A helical minibinder against a death-on-curing family protein

The surface this binder covers, on a death-on-curing family protein from Cyanophyceae, is mostly helical. Two helices present a patch of small and branched hydrophobic side chains with a charged rim, and beside it lie short strands and the C-terminal tail.

The target sequence is: MKEPCWVPESAVIAIQEKLIAEQGGVSGIRDAELLSMSLTRPKHLFAYSDSVTLFDLAAVYVYGLAKNYAFIDGNKRIALVVMDVFLRLNGYELVASEEEAVIKINNLVEGIEEQDSIAAWVAANFQELGLE

The starting binder, 71 residues long, is: MILSDEEIDELVEEAMEMVLEEGSDLSEEEALAIALLAYHEYRRRHGRVSREDSKRFIERFKRRLEREMYR

In silico complex, binder last:
């Protein structure tokens, strides 16, 4: 596959800031190295795998952001937003209610879902945007 | 839901304001990612928007951004 458009770290930080401003909580990065690792892992999977899909990469974003807790607050919500942004940057969107997506991310954090099951869920619930 | 042209244009301007607030030297990818945050929050507040509205937003935002970068 063609190299996807990655979500820049500056955009992820801006996402956290805006979510906290709207919903409350403590703004800020708890662990900058974990944040960097979370955002680099999808790039590494792409670079070293012959058969990765965009949906696999989305799941890697979600897994790292939701489970590594790099931000002080909002990690699960940031993971959801970043997944949504990543897919749309690359011409796709997830066709799922916000409630369903929150349940999936909660289950991932609790260990009920795994990274591969998130990838399968996205692959079963997407549509193409048809961008030029 | 299907948004009017005015609603799309208003959301594009809101997204553009967010992008400019972040800085003047953002790449196109950075700017679009921030704009998509505005779109995500709009969808959360107002319910799901159609696939066509998503396409319209992204395409209009890209054109608006191109004008800003070449002004």
């Amino acid at each position: 596959m063609k190299e996807p458009c990655w979500v820049p770290e500056s955009a992820v930080i801006a996402i956290q800031e805006k979510l906290i401003a709207e919903q409350g909580g403590v703004s800020g990065i708890r662990d900058a190295e974990l944040l960097s690792m979370s955002l680099t892992r999808p790039k590494h999977l792409f670079a070293y795998s012959d058969s990765v899909t965009l949906f696999d990469l989305a799941a890697v974003y979600v897994y790292g952001l939701a489970k590594n807790y790099a931000f002080i607050d909002g990690n699960k919500r940031i993971a959801l937003v970043v997944m949504d942004v990543f897919l749309r940057l690359n011409g796709y969107e997830l066709v799922a209610s916000e409630e369903e997506a929150v349940i999936k991310i909660n289950n991932l954090v609790e260990g009920i879902e795994e990274q591969d099951s998130i990838a399968a869920w996205v692959a079963a619930n997407f549509q193409e945007l048809g961008l030029e | 839901m299907i948004l009017s042209d005015e609603e799309i244009d208003e959301l594009v301007e809101e997204a553009m304001e967010m992008v400019l607030e972040e800085g003047s030297d953002l790449s196109e990818e950075e700017a679009l990612a921030i704009a998509l945050l505005a779109y995500h929050e709009y969808r959360r507040r107002h319910g799901r928007v159609s696939r066509e509205d998503s396409k319209r937003f992204i395409e209009r935002f890209k054109r608006r951004l191109e004008r800003e970068m070449y002004r």

The binder's second helix lies across the patch, setting L32, L36 and L37 against target I15, V85 and L89. Its first helix brings M18, E21 and E22 up to target K18, and its third runs along the target's tail. All structures and effects on binding described here are computed, not measured. Each mutant is built on the best design so far, the incumbent, and its edits carry forward only if it improves on that design.

With E21D/E30D in place, predicted binding falls. Both edits keep the charge and shorten the side chain by one carbon. In the first helix, D21 loses the salt bridge to target K18, as does the neighbouring binder E22. In the second, D30 still rests on target P8 but gives up the hydrogen bond to S10. Aspartate's short reach and poor fit in helices could both contribute, and the two edits cannot be separated here.

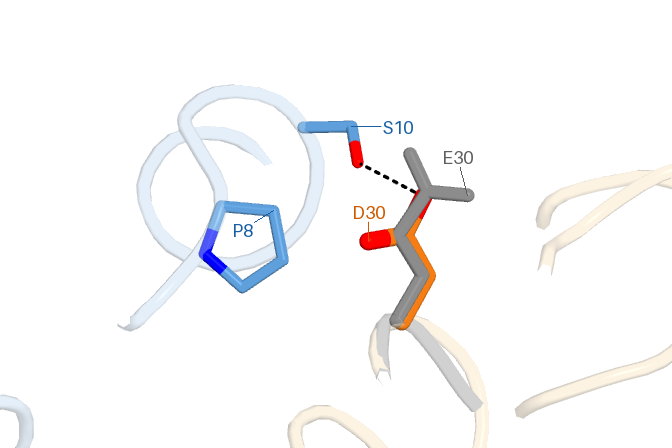
E30D beside target P8 and S10, with the old side chain in gray, the new one in orange and target residues in blue. These views use one predicted model apiece and draw its polar contacts as dashes; some don't hold up in repeat predictions, and the text doesn't count them.

In silico, E30F/A33W should lower affinity for the target sharply. Binder A33 sits in the second helix, just grazing the hydrophobic patch, and tryptophan there spreads over target V7, P8, A11, V82, V85 and L89. Meanwhile F30 only brushes target S10, and binder E21 loses its bridge to target K18. I suspect the indole props the helix out of its seat, though the phenylalanine may share the blame.

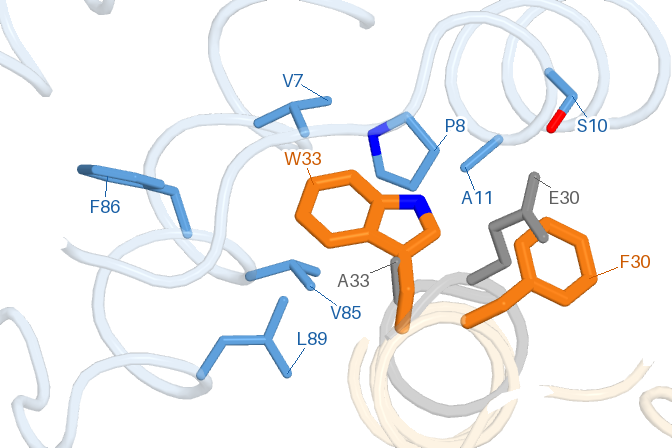
A33W and E30F with target V7, P8, S10, A11, V85, F86 and L89.

The next mutant carries E22A, and the predicted outcome for binding is a decline. This first-helix glutamate lies against target A14 and pairs with K18, whereas alanine makes no lasting contact. Binder M18 and E21 also let go of that lysine. Apparently holding this cluster together is worth more than relief from the like charge of nearby target E17.

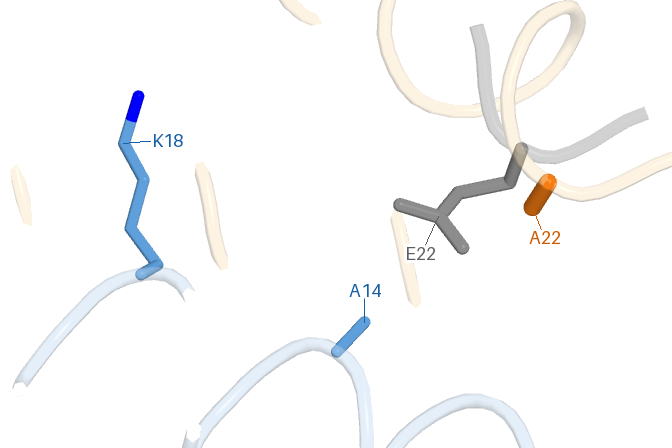
Binder edit E22A with target A14 and K18.

If we introduce A33S, what we see is much tighter predicted binding, and this mutant becomes the incumbent. Like alanine, serine only skims target P8, A11, V85 and L89, though it also comes near V7 and I15, and binder E29 settles onto target P8. A small residue seems to suit this close approach, but no new hydrogen bond appears, and the contacts do not explain so large a gain.

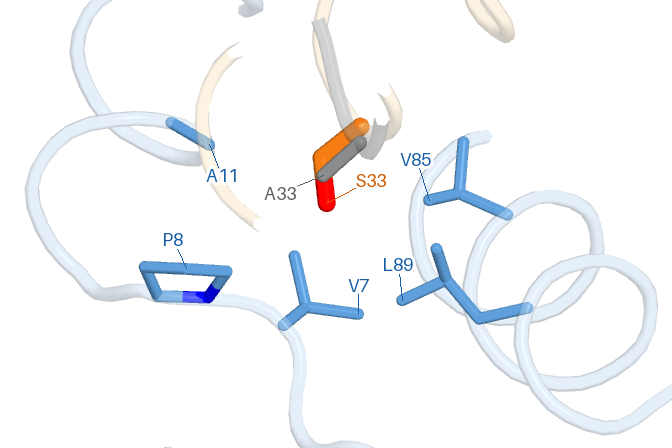
A33S among target V7, P8, A11, V85 and L89.

After L37Q/E59F, the modelled interface is plausibly far less stable. Binder L37, in the middle of the second helix, lies against target I15, K18 and L19. Glutamine finds a hydrogen bond to the backbone of I15 and reaches V81, but leaves L19. Position 59, in the third helix, has no persistent contact in either form. The likelier cost is burying a polar amide among hydrocarbons, although the pair does not isolate it.

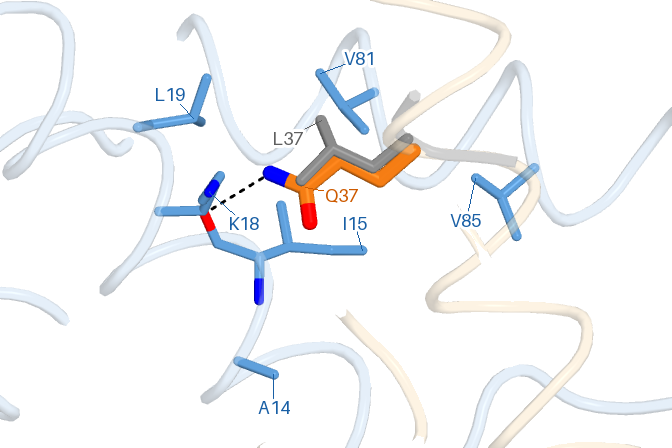
L37Q with target A14, I15, K18, L19, V81 and V85.

So, Y39L/R45K versus the incumbent: the mutant is predicted to bind tighter, and both second-helix edits join A33S in the new incumbent. Leucine leans on target R88 as the tyrosine did. K45 forms a salt bridge with target E22, where the arginine had no steady partner, and binder H40 picks up target L80. Binder S54 loses its hydrogen bond to target R88, and binder E29 eases off target P8. The new ion pair is an attractive explanation, but either edit could be responsible.

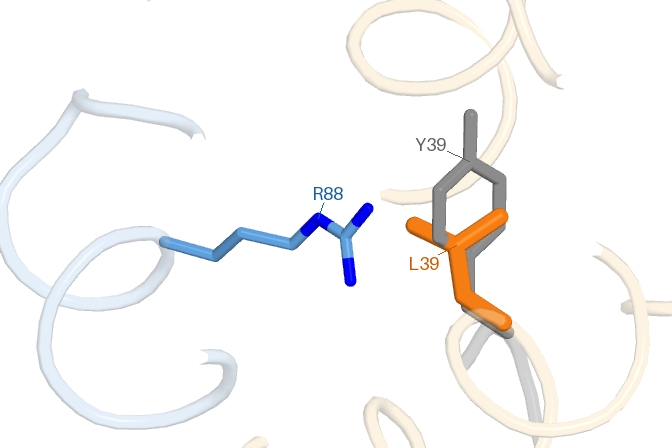
Y39L beside target R88.

With L36K in place, computed binding falls steeply. Binder L36 nestles among target V85, R88 and L89 at the heart of the patch. The mutant cannot be placed reliably on the target, so there are no new contacts to read. Presumably a positive charge is very costly in a greasy site flanked by an arginine.

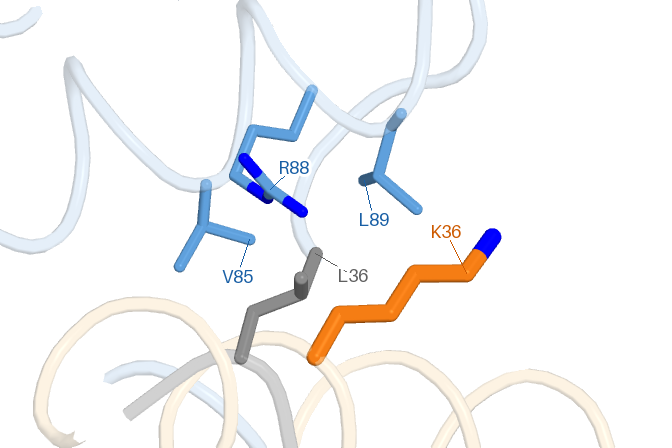
L36K with target V85, R88 and L89.

In silico, M18L/K55R should not alter affinity for the target. In the first helix, leucine keeps methionine's packing and backbone hydrogen bond with target K18. In the third, arginine stays against target L131 while the hydrogen bond moves from the backbone of G130 to that of L129. Both are conservative swaps that appear to do the old jobs.

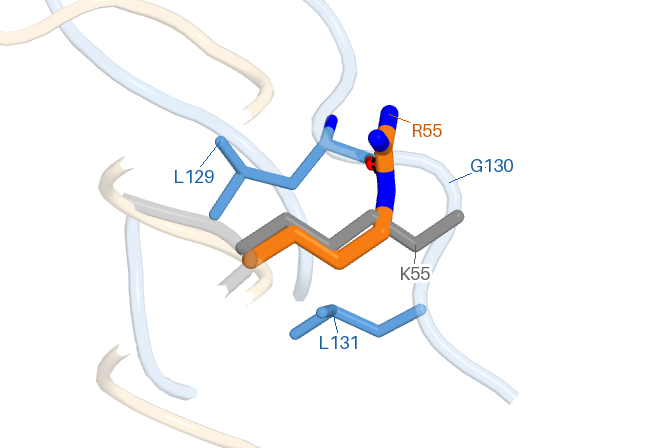
K55R alongside target L129, G130 and L131.

Next the binder receives H40F, and the expected outcome for binding is no change. From the second helix, either ring lies on target L80, V81 and D84. Phenylalanine cannot make histidine's hydrogen bond to D84, while binder S54 regains its bond to target R88. The histidine's bond thus looks dispensable, or at least easy to offset.

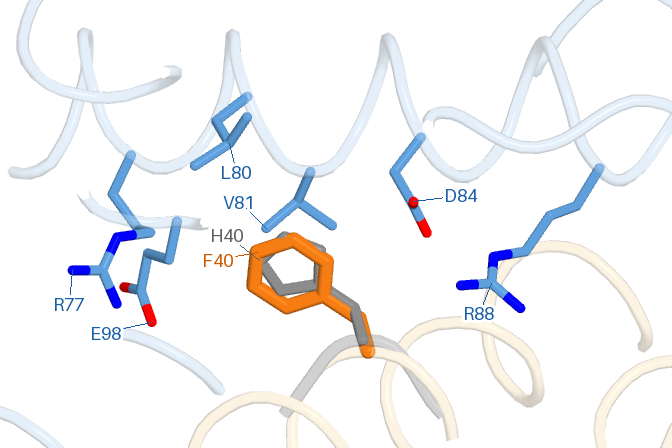
H40F with target R77, L80, V81, D84, R88 and E98.

If we introduce M18D/R51W, we see steady predicted binding. Binder D18 still touches target K18, though without the backbone hydrogen bond. In the third helix, W51 keeps the arginine's contacts with target Q127 and L129 and trades E128 for E93. Binder R43 also exchanges a hydrogen bond to the backbone of target A96 for a salt bridge with E98. These outer positions seem able to absorb quite different chemistry.

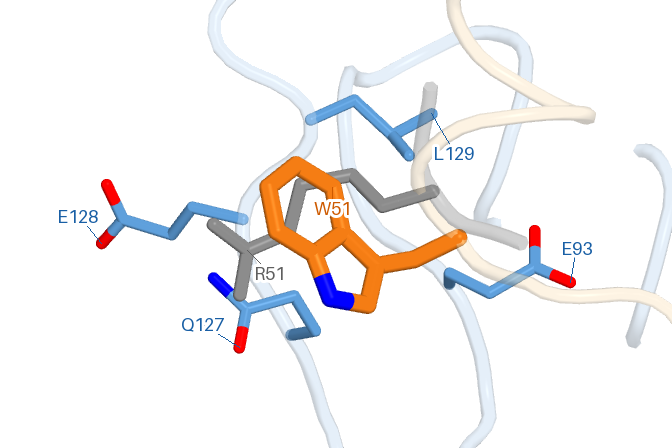
R51W with target E93, Q127, E128 and L129.

The modelled interface after L39D/K45Q is plausibly much less stable. Binder D39 stays against target R88 and adds a salt bridge to it, while Q45 loses the bridge to target E22 and hardly reaches that residue. Binder R43 also drops its bond to the backbone of target A96. Stripping water from a carboxylate at 39 may cost more than its ion pair repays, or the missing lysine may be what hurts.

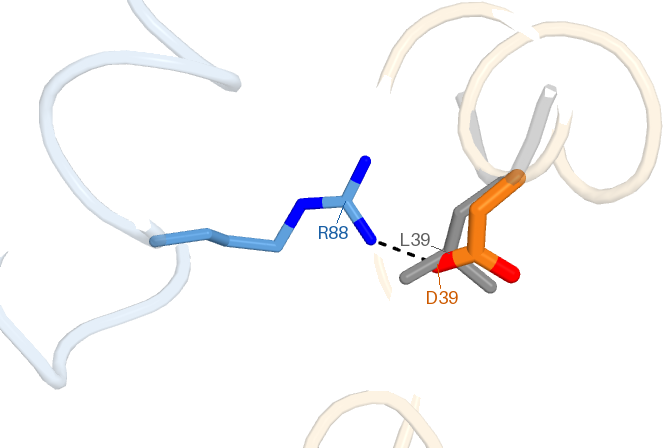
L39D beside target R88.

H40I versus the incumbent, then: the two are predicted to bind about the same. Isoleucine keeps target V81 and D84, swaps L80 for V85 and makes no hydrogen bond. At target R88, binder L39 slips away and the bond from binder S54 returns. Taken with the phenylalanine, this suggests that position 40 mainly supplies packing and needs neither a ring nor a polar group.

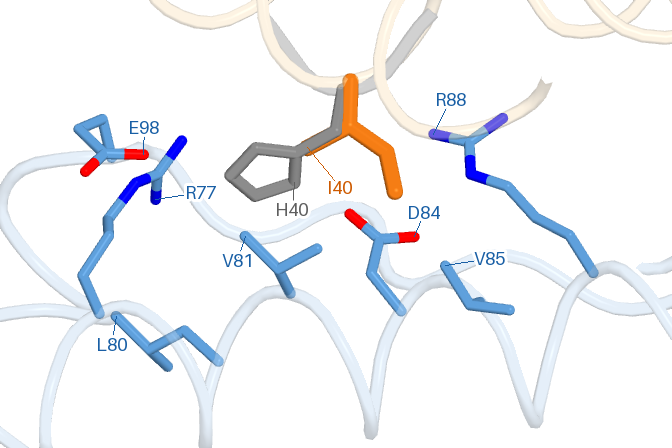
H40I among target L80, V81, D84, V85 and their neighbours.

With R44A/I58V in place, predicted binding drops. In the second helix, R44 lies against target E98 and the like-charged R77, and alanine keeps only E98. The bridge from binder K45 to target E22 goes too. In the third helix, V58 still meets target L131, but with one carbon fewer than isoleucine. Either truncation could be the cause on this evidence.

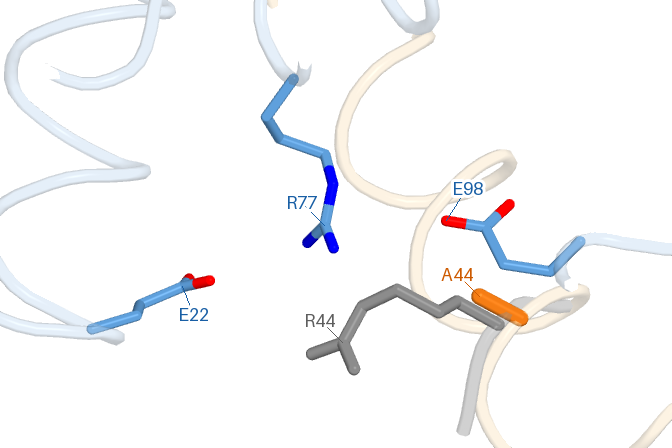
R44A with target E22, R77 and E98.

In silico, K55I should leave affinity about where it is. The binder's lysine donates a hydrogen bond to the backbone of target G130 and rests on L131, whereas isoleucine gives up both and lies on L129. The target's tail appears to accept a hydrophobic contact in place of the polar one.

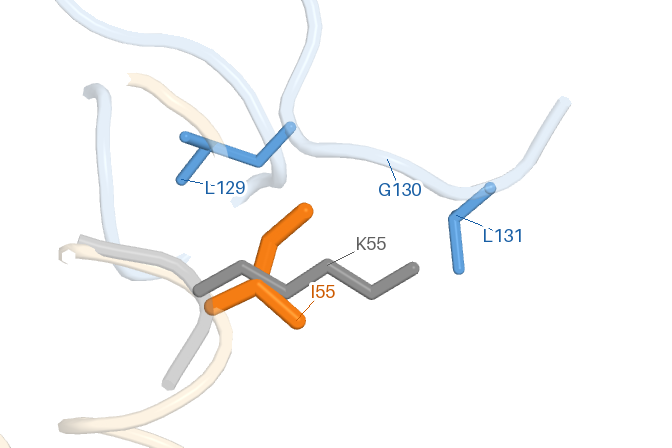
K55I alongside target L129, G130 and L131.

Now the edit is S50Y, and the computed outcome for binding is no change. This position is in the loop before the binder's third helix, and tyrosine, like serine, only grazes target E93. Elsewhere binder R43 switches from target A96 to E98, and binder H40 loses its packing against target D84. The added ring seems to find nothing to settle on.

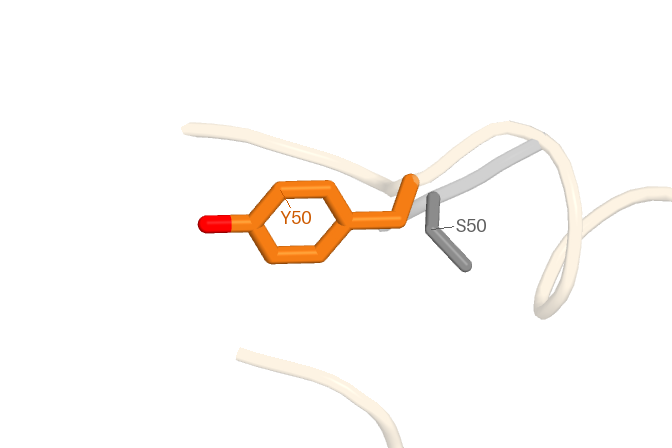
S50Y, with no target residue close enough to be drawn.

If we introduce R44A alone, predicted binding holds steady. Alanine again keeps target E98 and leaves R77, and binder K45 again loses its bridge to target E22. That points to I58V, alone or in combination, as the source of the earlier decline. It also shows that the K45 bridge can go without a net penalty here, so I would hesitate to credit it with the gain from Y39L/R45K.

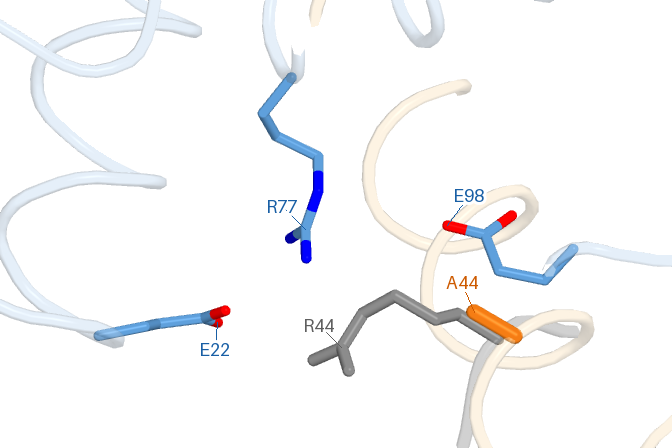
The single edit R44A with target E22, R77 and E98.

After E29Q/K55R, the modelled interface is plausibly as stable as before. Near the start of the second helix, binder E29 scarcely meets target P8, whereas glutamine lies against C5 and P8 and hydrogen-bonds to the backbone of W6. Binder R55 keeps target L131 but loses the bond to G130. Since other edits at 55 have been neutral, the glutamine's extra contacts probably add little.

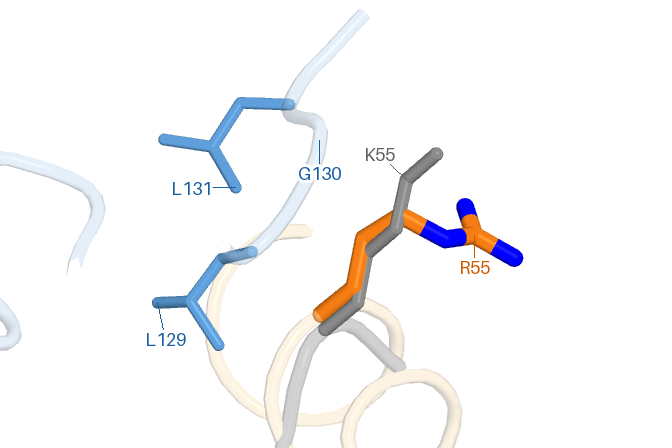
K55R near target L129, G130 and L131.

So, E21L/E30M versus the incumbent: they are expected to bind about equally. Binder L21 gives up the salt bridge to target K18. M30 leaves target P8 and replaces the hydrogen bond to S10 with packing on S10 and A11, while binder E29 moves onto P8. These same polar links disappear in E21D/E30D, so their loss alone is unlikely to explain that decline. Leucine and methionine may compensate through packing or by favouring the helix, although the background design also differs.

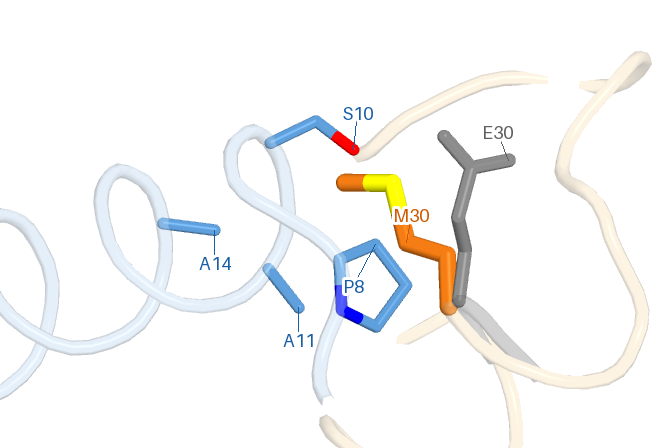
E30M with target P8, S10, A11 and A14.

With S50R/K55Y in place, predicted binding falls. Binder R50 remains at the fringe of target E93, and Y55 keeps target L131 without the hydrogen bond to G130. Isoleucine and arginine at 55 lose that bond harmlessly, so the contacts do not account for this result, and neither edit can be singled out.

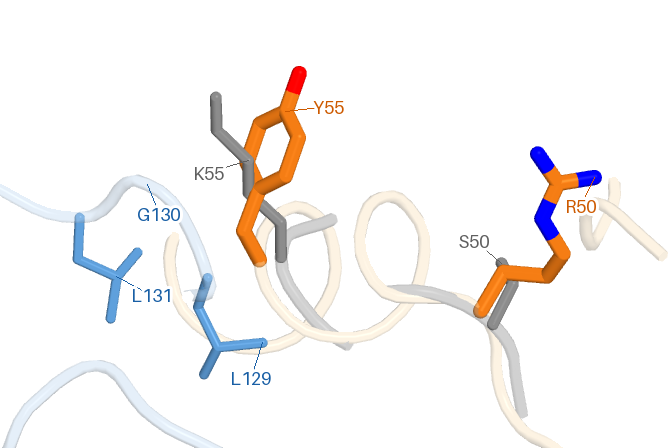
K55Y and S50R with target L129, G130 and L131.

The best design overall is therefore A33S/Y39L/R45K. It is predicted to bind far better than the starting binder, and its interface is modelled with confidence.

Its sequence is: MILSDEEIDELVEEAMEMVLEEGSDLSEEEALSIALLALHEYRRKHGRVSREDSKRFIERFKRRLEREMYR

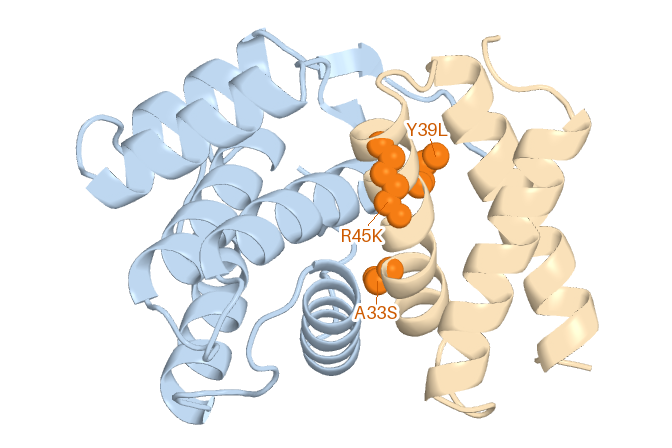
The whole final complex, with the target in pale blue, the binder in pale orange and the side chains changed by A33S/Y39L/R45K as orange spheres.

What the predictions favour against this target is a helix seated closely on the hydrophobic patch. That means leucine at binder position 36 against target V85, R88 and L89, leucine at 37 against target I15, L19 and V81, and a small residue at 33, where serine does much better than alanine. Farther along, they favour binder L39 and K45 as a pair, facing target R88 and E22. On the flanks, they favour keeping the binder's glutamate at 22 for target K18, and probably the full isoleucine at 58 for target L131.

The rest is more forgiving. Binder position 40 takes histidine, phenylalanine or isoleucine, and positions 18, 21, 29, 30, 44, 50, 51 and 55 each accept some substitution without a predicted gain. The clearest thing to avoid is lysine at 36. Glutamine at 37, tryptophan at 33 and aspartate at 39 are also suspect, though each is seen only with a second edit, and the pairs E21D/E30D and S50R/K55Y are disfavoured. An extra hydrogen bond or salt bridge at the rim is no guarantee of tighter predicted binding, which seems to depend more on side chains of suitable size and polarity at the centre.